Designing a nanobody against an Xcc1710-like protein

The target is an Xcc1710-like domain-containing protein from Gammaproteobacteria, possibly one domain of a longer chain. The binder is a nanobody of 115 residues.

Target sequence: MKLHAEKGSGNYIQSATRDAVLISGTSYTLPVIVSVDRIITGWAPRPIADLKLDDFQMALDLAPEVILLGTGTLHRFASNRLVTTIMSRGVGFEVMANDAACRTYNVLAAEDRRVVAALLLGP

Starting nanobody: EVQLVESGGGLVQTGDSLRLSCAASGSLTIILLMAWFRQAPGKQRELVARVSLSGRTKYADFAKVRFTISRDTAKQTVYLQMSSLRPEDTAVYYCAVRDEWGQYWGQGTQVTVSS

Modelled complex:
């Protein structure tokens, strides 16, 4: 029987499909926010075309150096207004498909960077 | 197949030192972290120490004075130097390796510290 939490291990992302993200042995079937010490479920963002700053308040509350917005299996665009608004708060903001977001998260987290991944599902 | 081989465990007395080693082999992508975890009977497996590809280290509070982690990237080997061992350090010690896609575990090596 696998223990679901290794104490002190930190969250890492094992896979992302159209329908789910596997984080530290647990599958999440709805949009999810991940940092090394938190997984926030119940993140109910607007559709990507309508995303606004307040959709990222939960991510911002984790005091990240950078937020990675994972747009699902395909790269999709966030508005320039959203990007500049988040960056004006001194936080990096990168938009990419989930494959890239998950790998970038794992690399930055392994180097103890304060990264937050905000992952949408779907195409 | 990825294999992690731990060595160096055993029975020692309070105050002794031990050096654990773990060699990683097989089909691995770039190793981002090498780590030691431990599990005492009835407890959760817990991080002892980890070291990143760039050499950044992190220690559990119980370990940061008495234990030193290091890695030899050319040999894909991680070491744990344990000093001033106490009975509460008794546990199975597991090597762990994380690449960009997952975490892999060794079979563990028993460390037993007698009074």
């Amino acid at each position: 029987m696998k223990l679901h939490a290794e104490k002190g291990s930190g969250n890492y992302i094992q896979s992302a499909t159209r329908d789910a993200v596997l984080i530290s042995g647990t599958s999440y079937t709805l949009p999810v926010i991940v940092s090394v010490d938190r997984i926030i479920t119940g993140w109910a963002p607007r559709p990507i075309a309508d995303l606004k700053l307040d959709d990222f308040q939960m991510a911002l509350d984790l005091a990240p150096e950078v937020i990675l917005l994972g747009t699902g299996t395909l790269h999709r665009f966030a508005s320039n207004r959203l990007v500049t608004t988040i960056m004006s708060r001194g936080v990096g903001f990168e938009v990419m498909a989930n494959d890239a977001a998950c790998r970038t998260y794992n690399v930055l987290a392994a180097e103890d960077r304060r990264v937050v991944a905000a992952l949408l599902l779907g195409p | 197949e990825v294999q992690l081989v731990e060595s160096g465990g055993g029975l020692v007395q309070t105050g002794d030192s031990l050096r654990l080693s773990c060699a990683a082999s097989g089909s691995l992508t770039i190793i981002l972290l090498m780590a030691w975890f431990r599990q005492a009977p009835g407890k959760q497996r817990e991080l002892v120490a980890r070291v990143s590809l760039s050499g950044r280290t992190k220690y559990a509070d119980f370990a940061k004075v008495r234990f030193t982690i290091s890695r030899d990237t050319a040999k894909q080997t991680v070491y744990l130097q344990m000093s001033s061992l106490r009975p509460e350090d008794t546990a199975v010690y597991y090597c762990a390796v994380r690449d960009e896609w997952g975490q892999y575990w060794g079979q563990g090596t028993q460390v037993t510290v007698s009074s």

The site combines a loop near the target's N-terminus, including E6, K7, S9 and Y12, with a helix carrying R103, N106, V107, A110 and E111, followed by D112. Numbering runs sequentially along each chain, without an antibody scheme.

Structures and outcomes here are computed rather than measured, with each effect resting on a model's assessment of the interface. Every replacement is in the binder, and each variant is built on and compared with the best design so far.

1. Q: In the binder, K58 of CDR2 has no steady target contact, and E100 of CDR3 hydrogen-bonds through its backbone to target N106. What do K58R and E100L do together?

A: Predicted binding is improved, and both are carried forward. R58 forms a salt bridge with target D112, while L100 keeps the backbone bond. Binder R98 loses a hydrogen bond to target S9. The new charge pair is a plausible source of the gain, though neither replacement is tested alone.

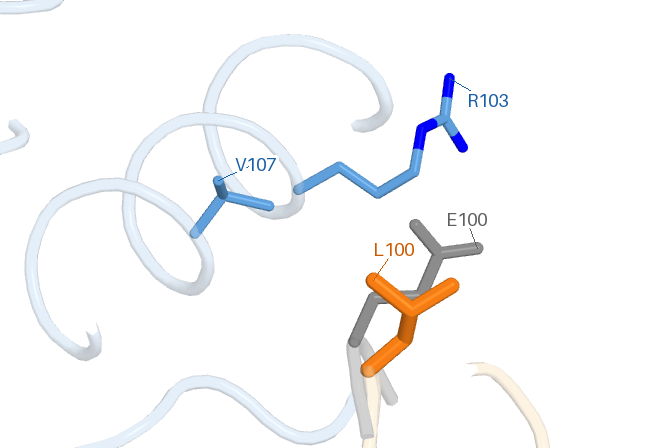
E100L is shown near target R103 and V107, with the old side chain gray, the new one orange and target residues blue. Dashes in these pictures mark polar contacts in a single prediction; some don't hold up in repeat predictions, and the text doesn't count them.

2. Q: Binder L100 bonds through its backbone to target N106, and binder Q103, also in CDR3, rests against target Y12. How does a variant with L100K and Q103R fare?

A: It comes out behind in the prediction. The binder's new R103 keeps the Y12 contact, adding a salt bridge to target E6 and a hydrogen bond to S9. K100, however, lies against the target's own R103, and repulsion between these positive charges may outweigh the additions.

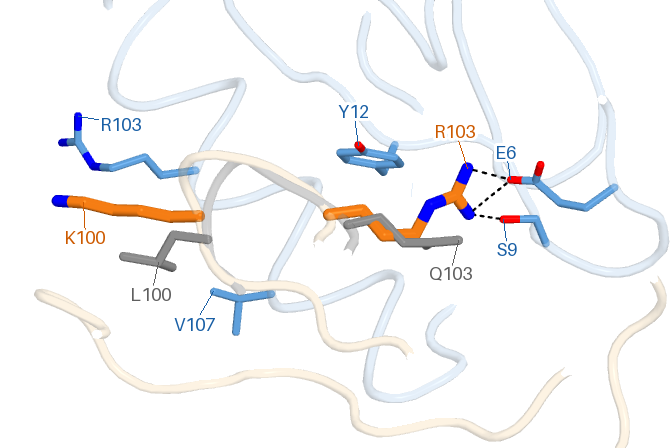
Q103R and L100K are shown with target E6, S9, Y12, R103 and V107.

3. Q: Binder L33 in CDR1 lies against target A110, and L100 has its backbone bond to target N106. What follows from L33Y with L100T?

A: Predicted binding is greatly reduced. The model cannot place the binder reliably, so there are no contacts to interpret. Threonine branches close to the backbone and might disturb CDR3, but this pair alone cannot assign blame.

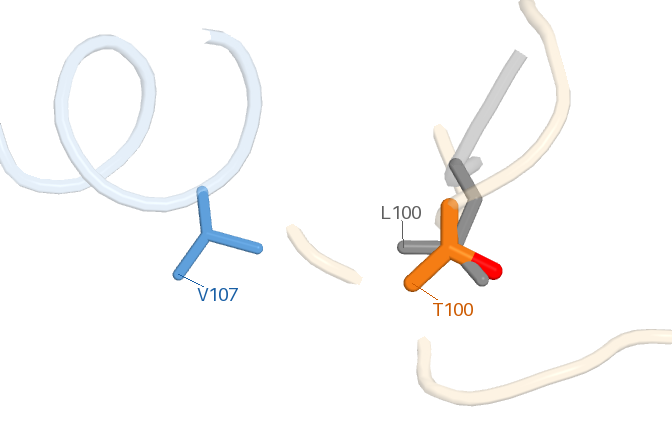
L100T is shown beside target V107.

4. Q: What happens with L33Y alone, replacing the leucine that touches target A110?

A: Predicted binding is essentially unchanged, and the leucine stays. Y33 still meets A110, while binder Q44 gains contact with target K7 and binder R50 bonds to the backbone of target A109. Since tyrosine is tolerated, the previous loss probably comes from L100T or from the combination.

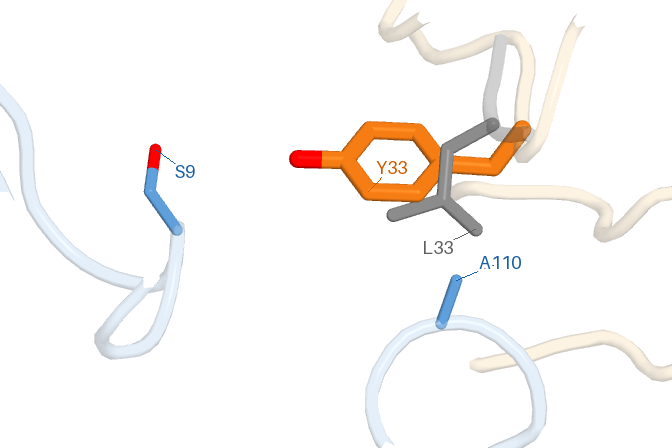
L33Y is shown with target S9 and A110.

5. Q: Binder R50 in CDR2 forms a salt bridge with target D112. Binder R98 in CDR3 bonds to the backbone of target S9 and G10 and leans on Y12. What is the effect of R50W plus R98K?

A: The variant scores far below the best design so far, with no dependable binding arrangement. Tryptophan cannot supply the salt bridge, and lysine lacks arginine's broad, flat hydrogen-bonding group. Either loss could matter.

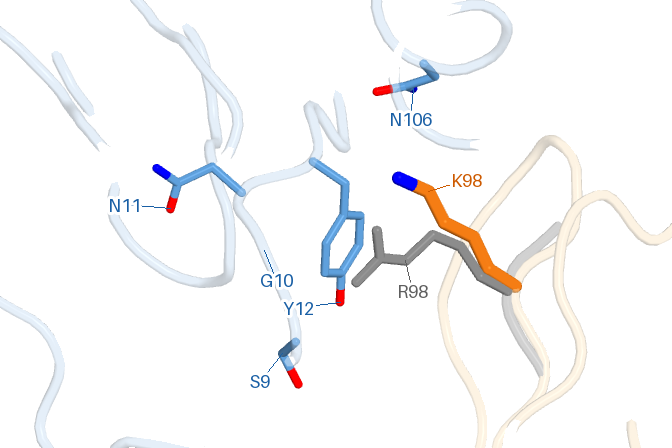
R98K, overlaid on the earlier design's pose, is shown with target S9, G10, N11, Y12 and N106.

6. Q: Binder L53 in CDR2 only grazes target E111, and binder G102 in CDR3 only grazes target Y12. Where do L53K and G102N leave the design?

A: It comes out ahead in the prediction, and both replacements are kept. The new residues remain marginal contacts, while binder Q44 reaches target K7 and R98 regains its bond to S9. Direct contacts do not explain the gain. Lysine may suit the nearby acidic residues, or asparagine may steady the loop.

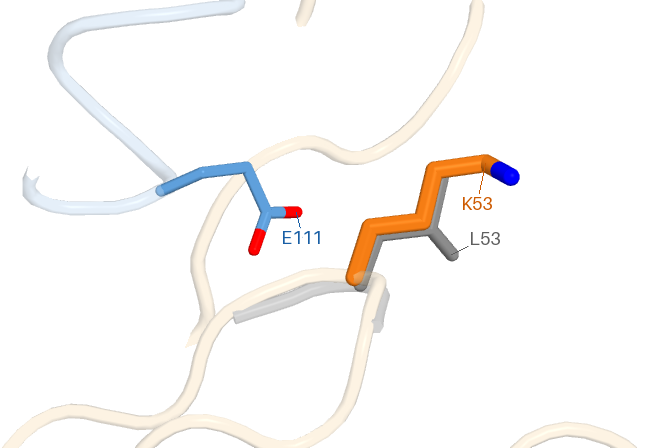
L53K is shown beside target E111.

7. Q: Binder S52 in CDR2 hydrogen-bonds to target E111, and R98 bonds to target S9 while touching Y12. What comes of S52K with R98Y?

A: The pair is expected to hurt badly, and the model finds no trustworthy placement. Although lysine complements glutamate in charge, it may be too long for a spot where serine bonds at close range. R98Y could also be responsible.

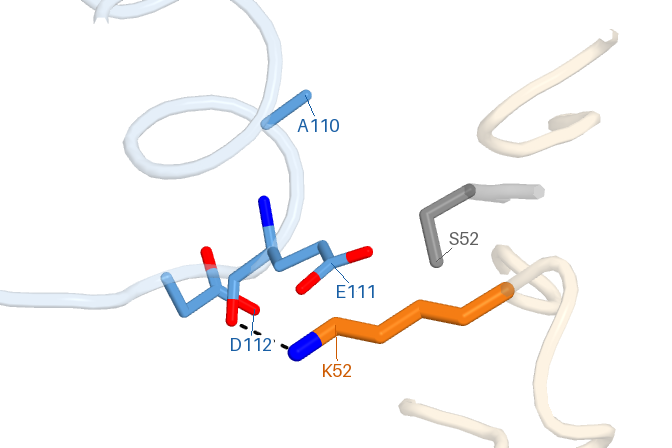
S52K is shown with target A110, E111 and D112.

8. Q: With S52 bonded to target E111 and the L100 backbone bonded to target N106, how does the binder respond to S52W and L100M?

A: Predicted binding is sharply reduced, and the geometry of the complex is uncertain. Methionine is a fairly mild substitute for leucine, so suspicion falls on the bulky tryptophan at 52, although it is not tested separately.

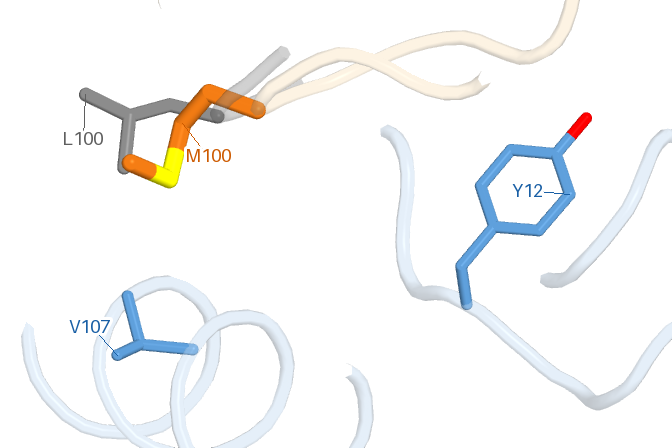
L100M is shown with target Y12 and V107.

9. Q: Binder L33 touches target A110, and R98 engages target S9 and Y12. What do L33I and R98Y bring?

A: This variant falls far behind in the prediction. I33 still touches A110, and Y98 keeps the Y12 contact but makes no bonds to S9. New hydrogen bonds elsewhere, from binder R50 and N102, do not compensate. Both variants containing R98Y fare poorly, suggesting that this spot prefers arginine's charge or shape, but each carries another replacement.

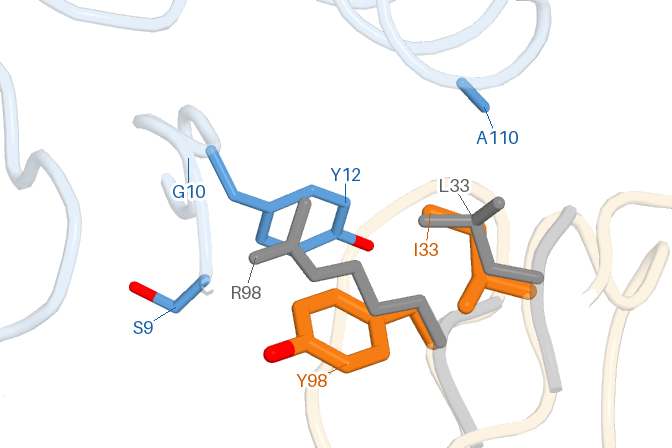
R98Y and L33I are shown with target S9, G10, Y12 and A110.

10. Q: Binder S52 and S54 in CDR2 both hydrogen-bond to target E111, with S54 using its backbone as well as its side chain. What results from S52Y and S54I?

A: Predicted binding is greatly reduced. Y52 lies against target A110 and D112, and I54 has no lasting contact. The serines' bonds to E111 disappear, as do binder R56's bond to its backbone and R50's salt bridge to D112. Larger side chains seem to disrupt the close fit of CDR2 around this acidic patch.

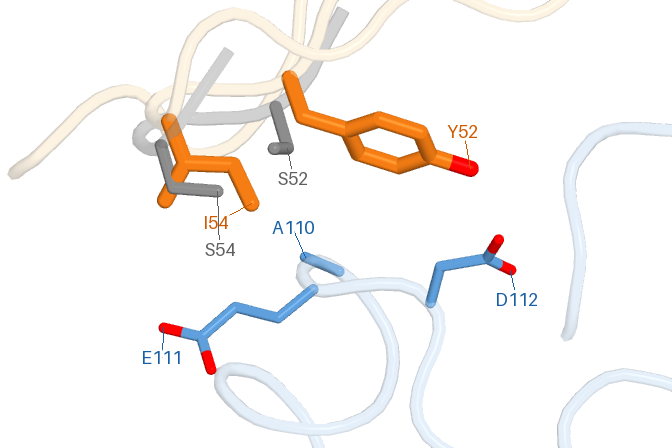
S52Y and S54I are shown with target A110, E111 and D112.

11. Q: Binder L100 contributes a backbone bond to target N106. What does L100E, a return to the starting residue, do?

A: Predicted binding is about the same, so L100 remains. E100 keeps the backbone bond and forms a salt bridge with target R103, while binder W101 gains contact with target I13 and S15. The cost of taking glutamate out of water may offset the new pairing. The tie also hints that K58R drives the gain in variant 1, though the background differs.

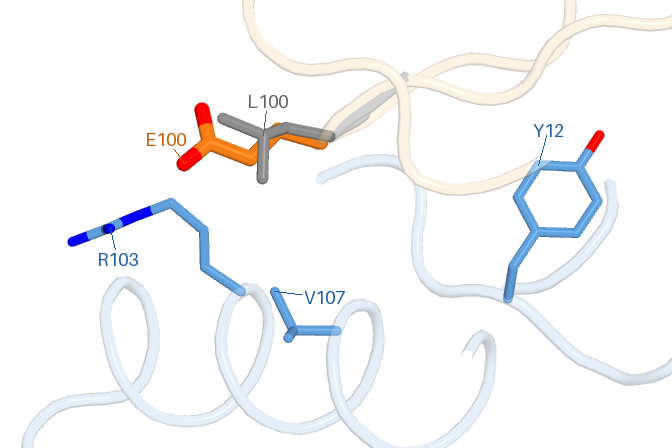
L100E is shown with target Y12, R103 and V107.

12. Q: Binder L33 still rests on target A110. How does L33Y perform now that K53 and N102 are present?

A: It scores above the best design so far and is carried forward. Y33 touches target Y12 as well as A110, and binder R50 gains a hydrogen bond to Y12, although R98 loses its bonds to S9. The larger ring appears to link the target's helix and loop. It misses Y12 in variant 4, so its value seems to depend on the surrounding sequence.

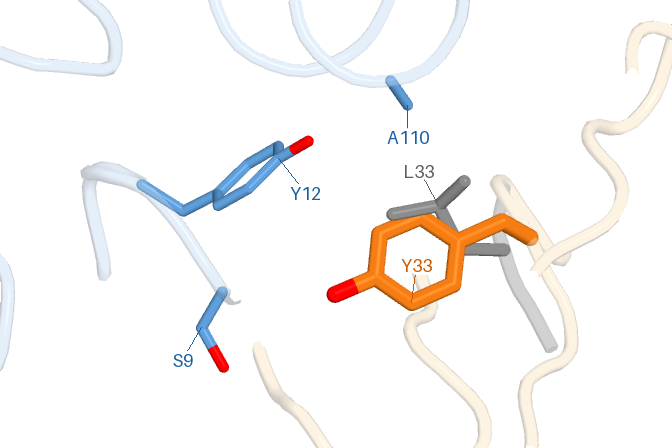
L33Y is shown with target S9, Y12 and A110.

13. Q: In CDR2, binder R56 brushes target E111 and D112, and R58 forms a salt bridge with D112. What is the outcome of R56W with R58E?

A: The pair is expected to hurt severely, and no reliable complex emerges. Two positive charges are removed beside the acidic patch and a negative one is added, making repulsion a likely contributor.

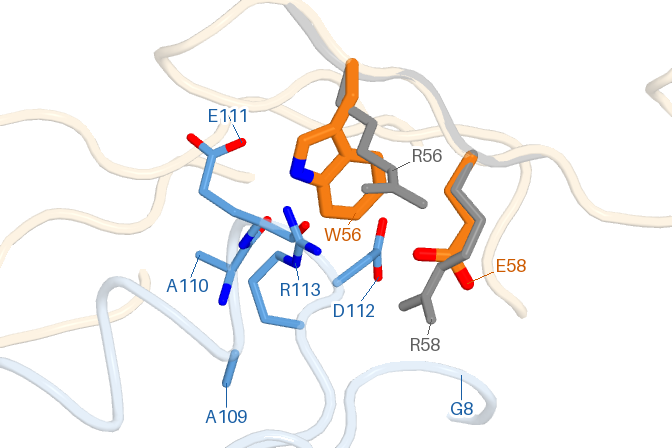
R56W and R58E, overlaid on the earlier design's pose, are shown with target G8 and A109 through R113.

14. Q: Binder R56 lightly touches target E111 and D112, and R98 lies against target Y12. What happens with R56E and R98V?

A: The variant scores far below the best design so far, and its placement is unresolved. Glutamate at 56 would face like charges, and valine at 98 may be too short to reach Y12. Their effects cannot be separated.

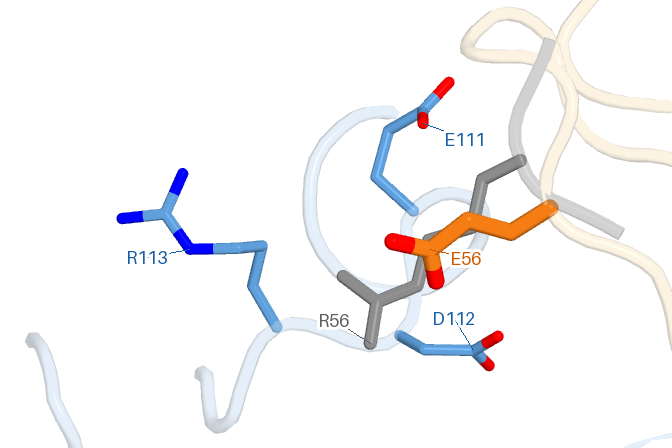
R56E is shown with target E111, D112 and R113.

15. Q: Binder L32 in CDR1 nestles against target N106, V107 and A110, while S54 bonds to target E111. How do L32R and S54T fare?

A: Predicted binding is much reduced, with no credible docking position. Arginine would bring a charge onto a largely nonpolar helix face. Threonine keeps a hydroxyl, but its extra methyl group might crowd the E111 contact.

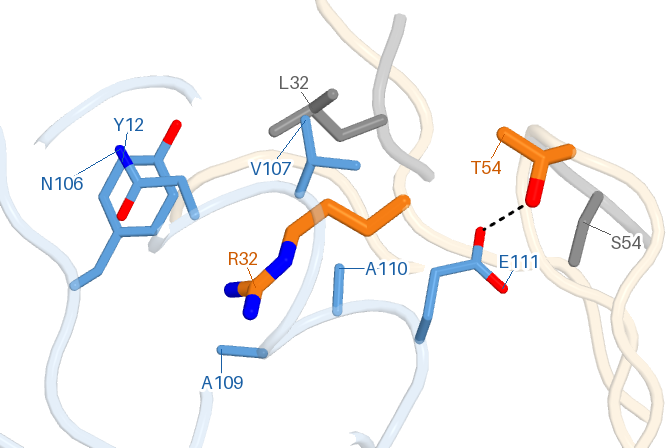
L32R and S54T are shown with target Y12, N106, V107, A109, A110 and E111.

16. Q: Binder L32 sits on target N106, V107 and A110, and R56 skims target E111 and D112. What do L32F and R56S change?

A: The design comes out far behind in the prediction. Both new residues touch the same partners as before, but binder Y33 and R50 lose their contacts with target Y12. The larger phenylalanine may shift CDR1, or losing R56's charge may weaken attraction to the acidic patch.

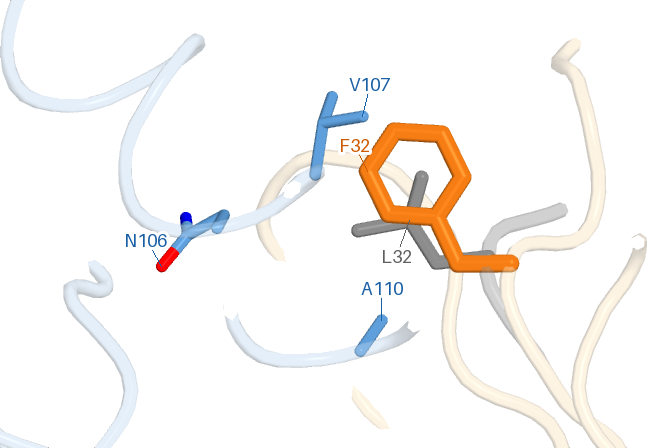
L32F is shown with target N106, V107 and A110.

17. Q: Binder Y33 spans target Y12 and A110, and R56 sits at the edge of target E111 and D112. What follows from Y33H and R56Q?

A: Predicted binding is reduced. H33 touches only A110, Q56 just grazes E111, and binder R50 loses its bonds to target Y12 and A109. Binder Q103 does gain contact with Y12. The smaller ring and the lost positive charge may both contribute.

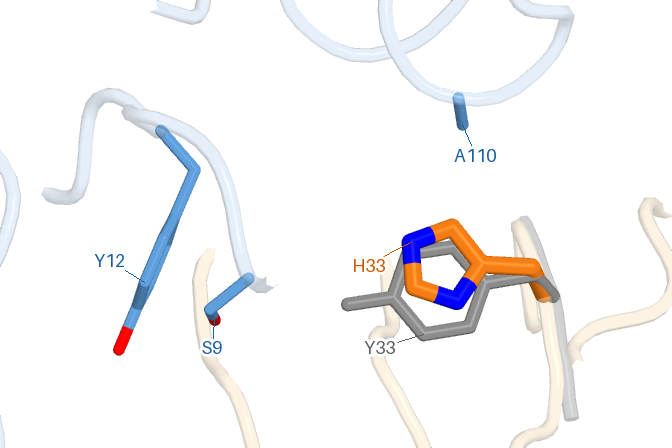
Y33H is shown with target S9, Y12 and A110.

The overall best is variant 12, carrying L33Y, L53K, K58R, E100L and G102N. Its predicted binding is greatly improved over the start, and its interface is modelled with confidence.

Final nanobody: EVQLVESGGGLVQTGDSLRLSCAASGSLTIILYMAWFRQAPGKQRELVARVSKSGRTRYADFAKVRFTISRDTAKQTVYLQMSSLRPEDTAVYYCAVRDLWNQYWGQGTQVTVSS

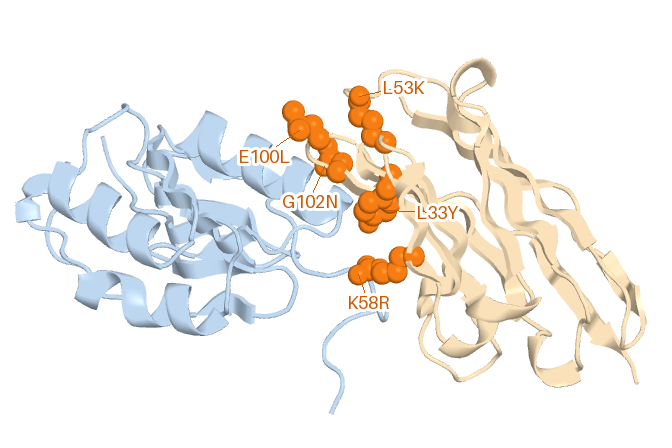
The whole final complex is shown with the target pale blue, the binder pale orange and the side chains that differ from the start as orange spheres.

The predictions favor small hydrogen-bonding residues surrounded by positive charge at the target's acidic patch. Binder S52 and S54 hold target E111, R50 and R58 pair with D112, and K53 and R56 sit nearby. On the target helix they favor leucine at binder 32, with tyrosine at 33 when it can also reach target Y12. Arginine remains the preferred residue at binder 98, against the same Y12.

Binder position 100 bonds to target N106 through its backbone and accepts leucine or glutamate, while W101 covers target Q14, C102 and R103. The framework, never varied here, holds the target's N-terminal loop: R45 and L47 make backbone bonds to K7, and F37, Q44 and W105 contact E6.

The predictions argue against larger residues at binder 52 and 54, replacing L32, removing the arginines at 50, 56, 58 or 98, and placing lysine or threonine at 100. These cautions come from paired replacements, so they are firmer for the combinations than for any single position.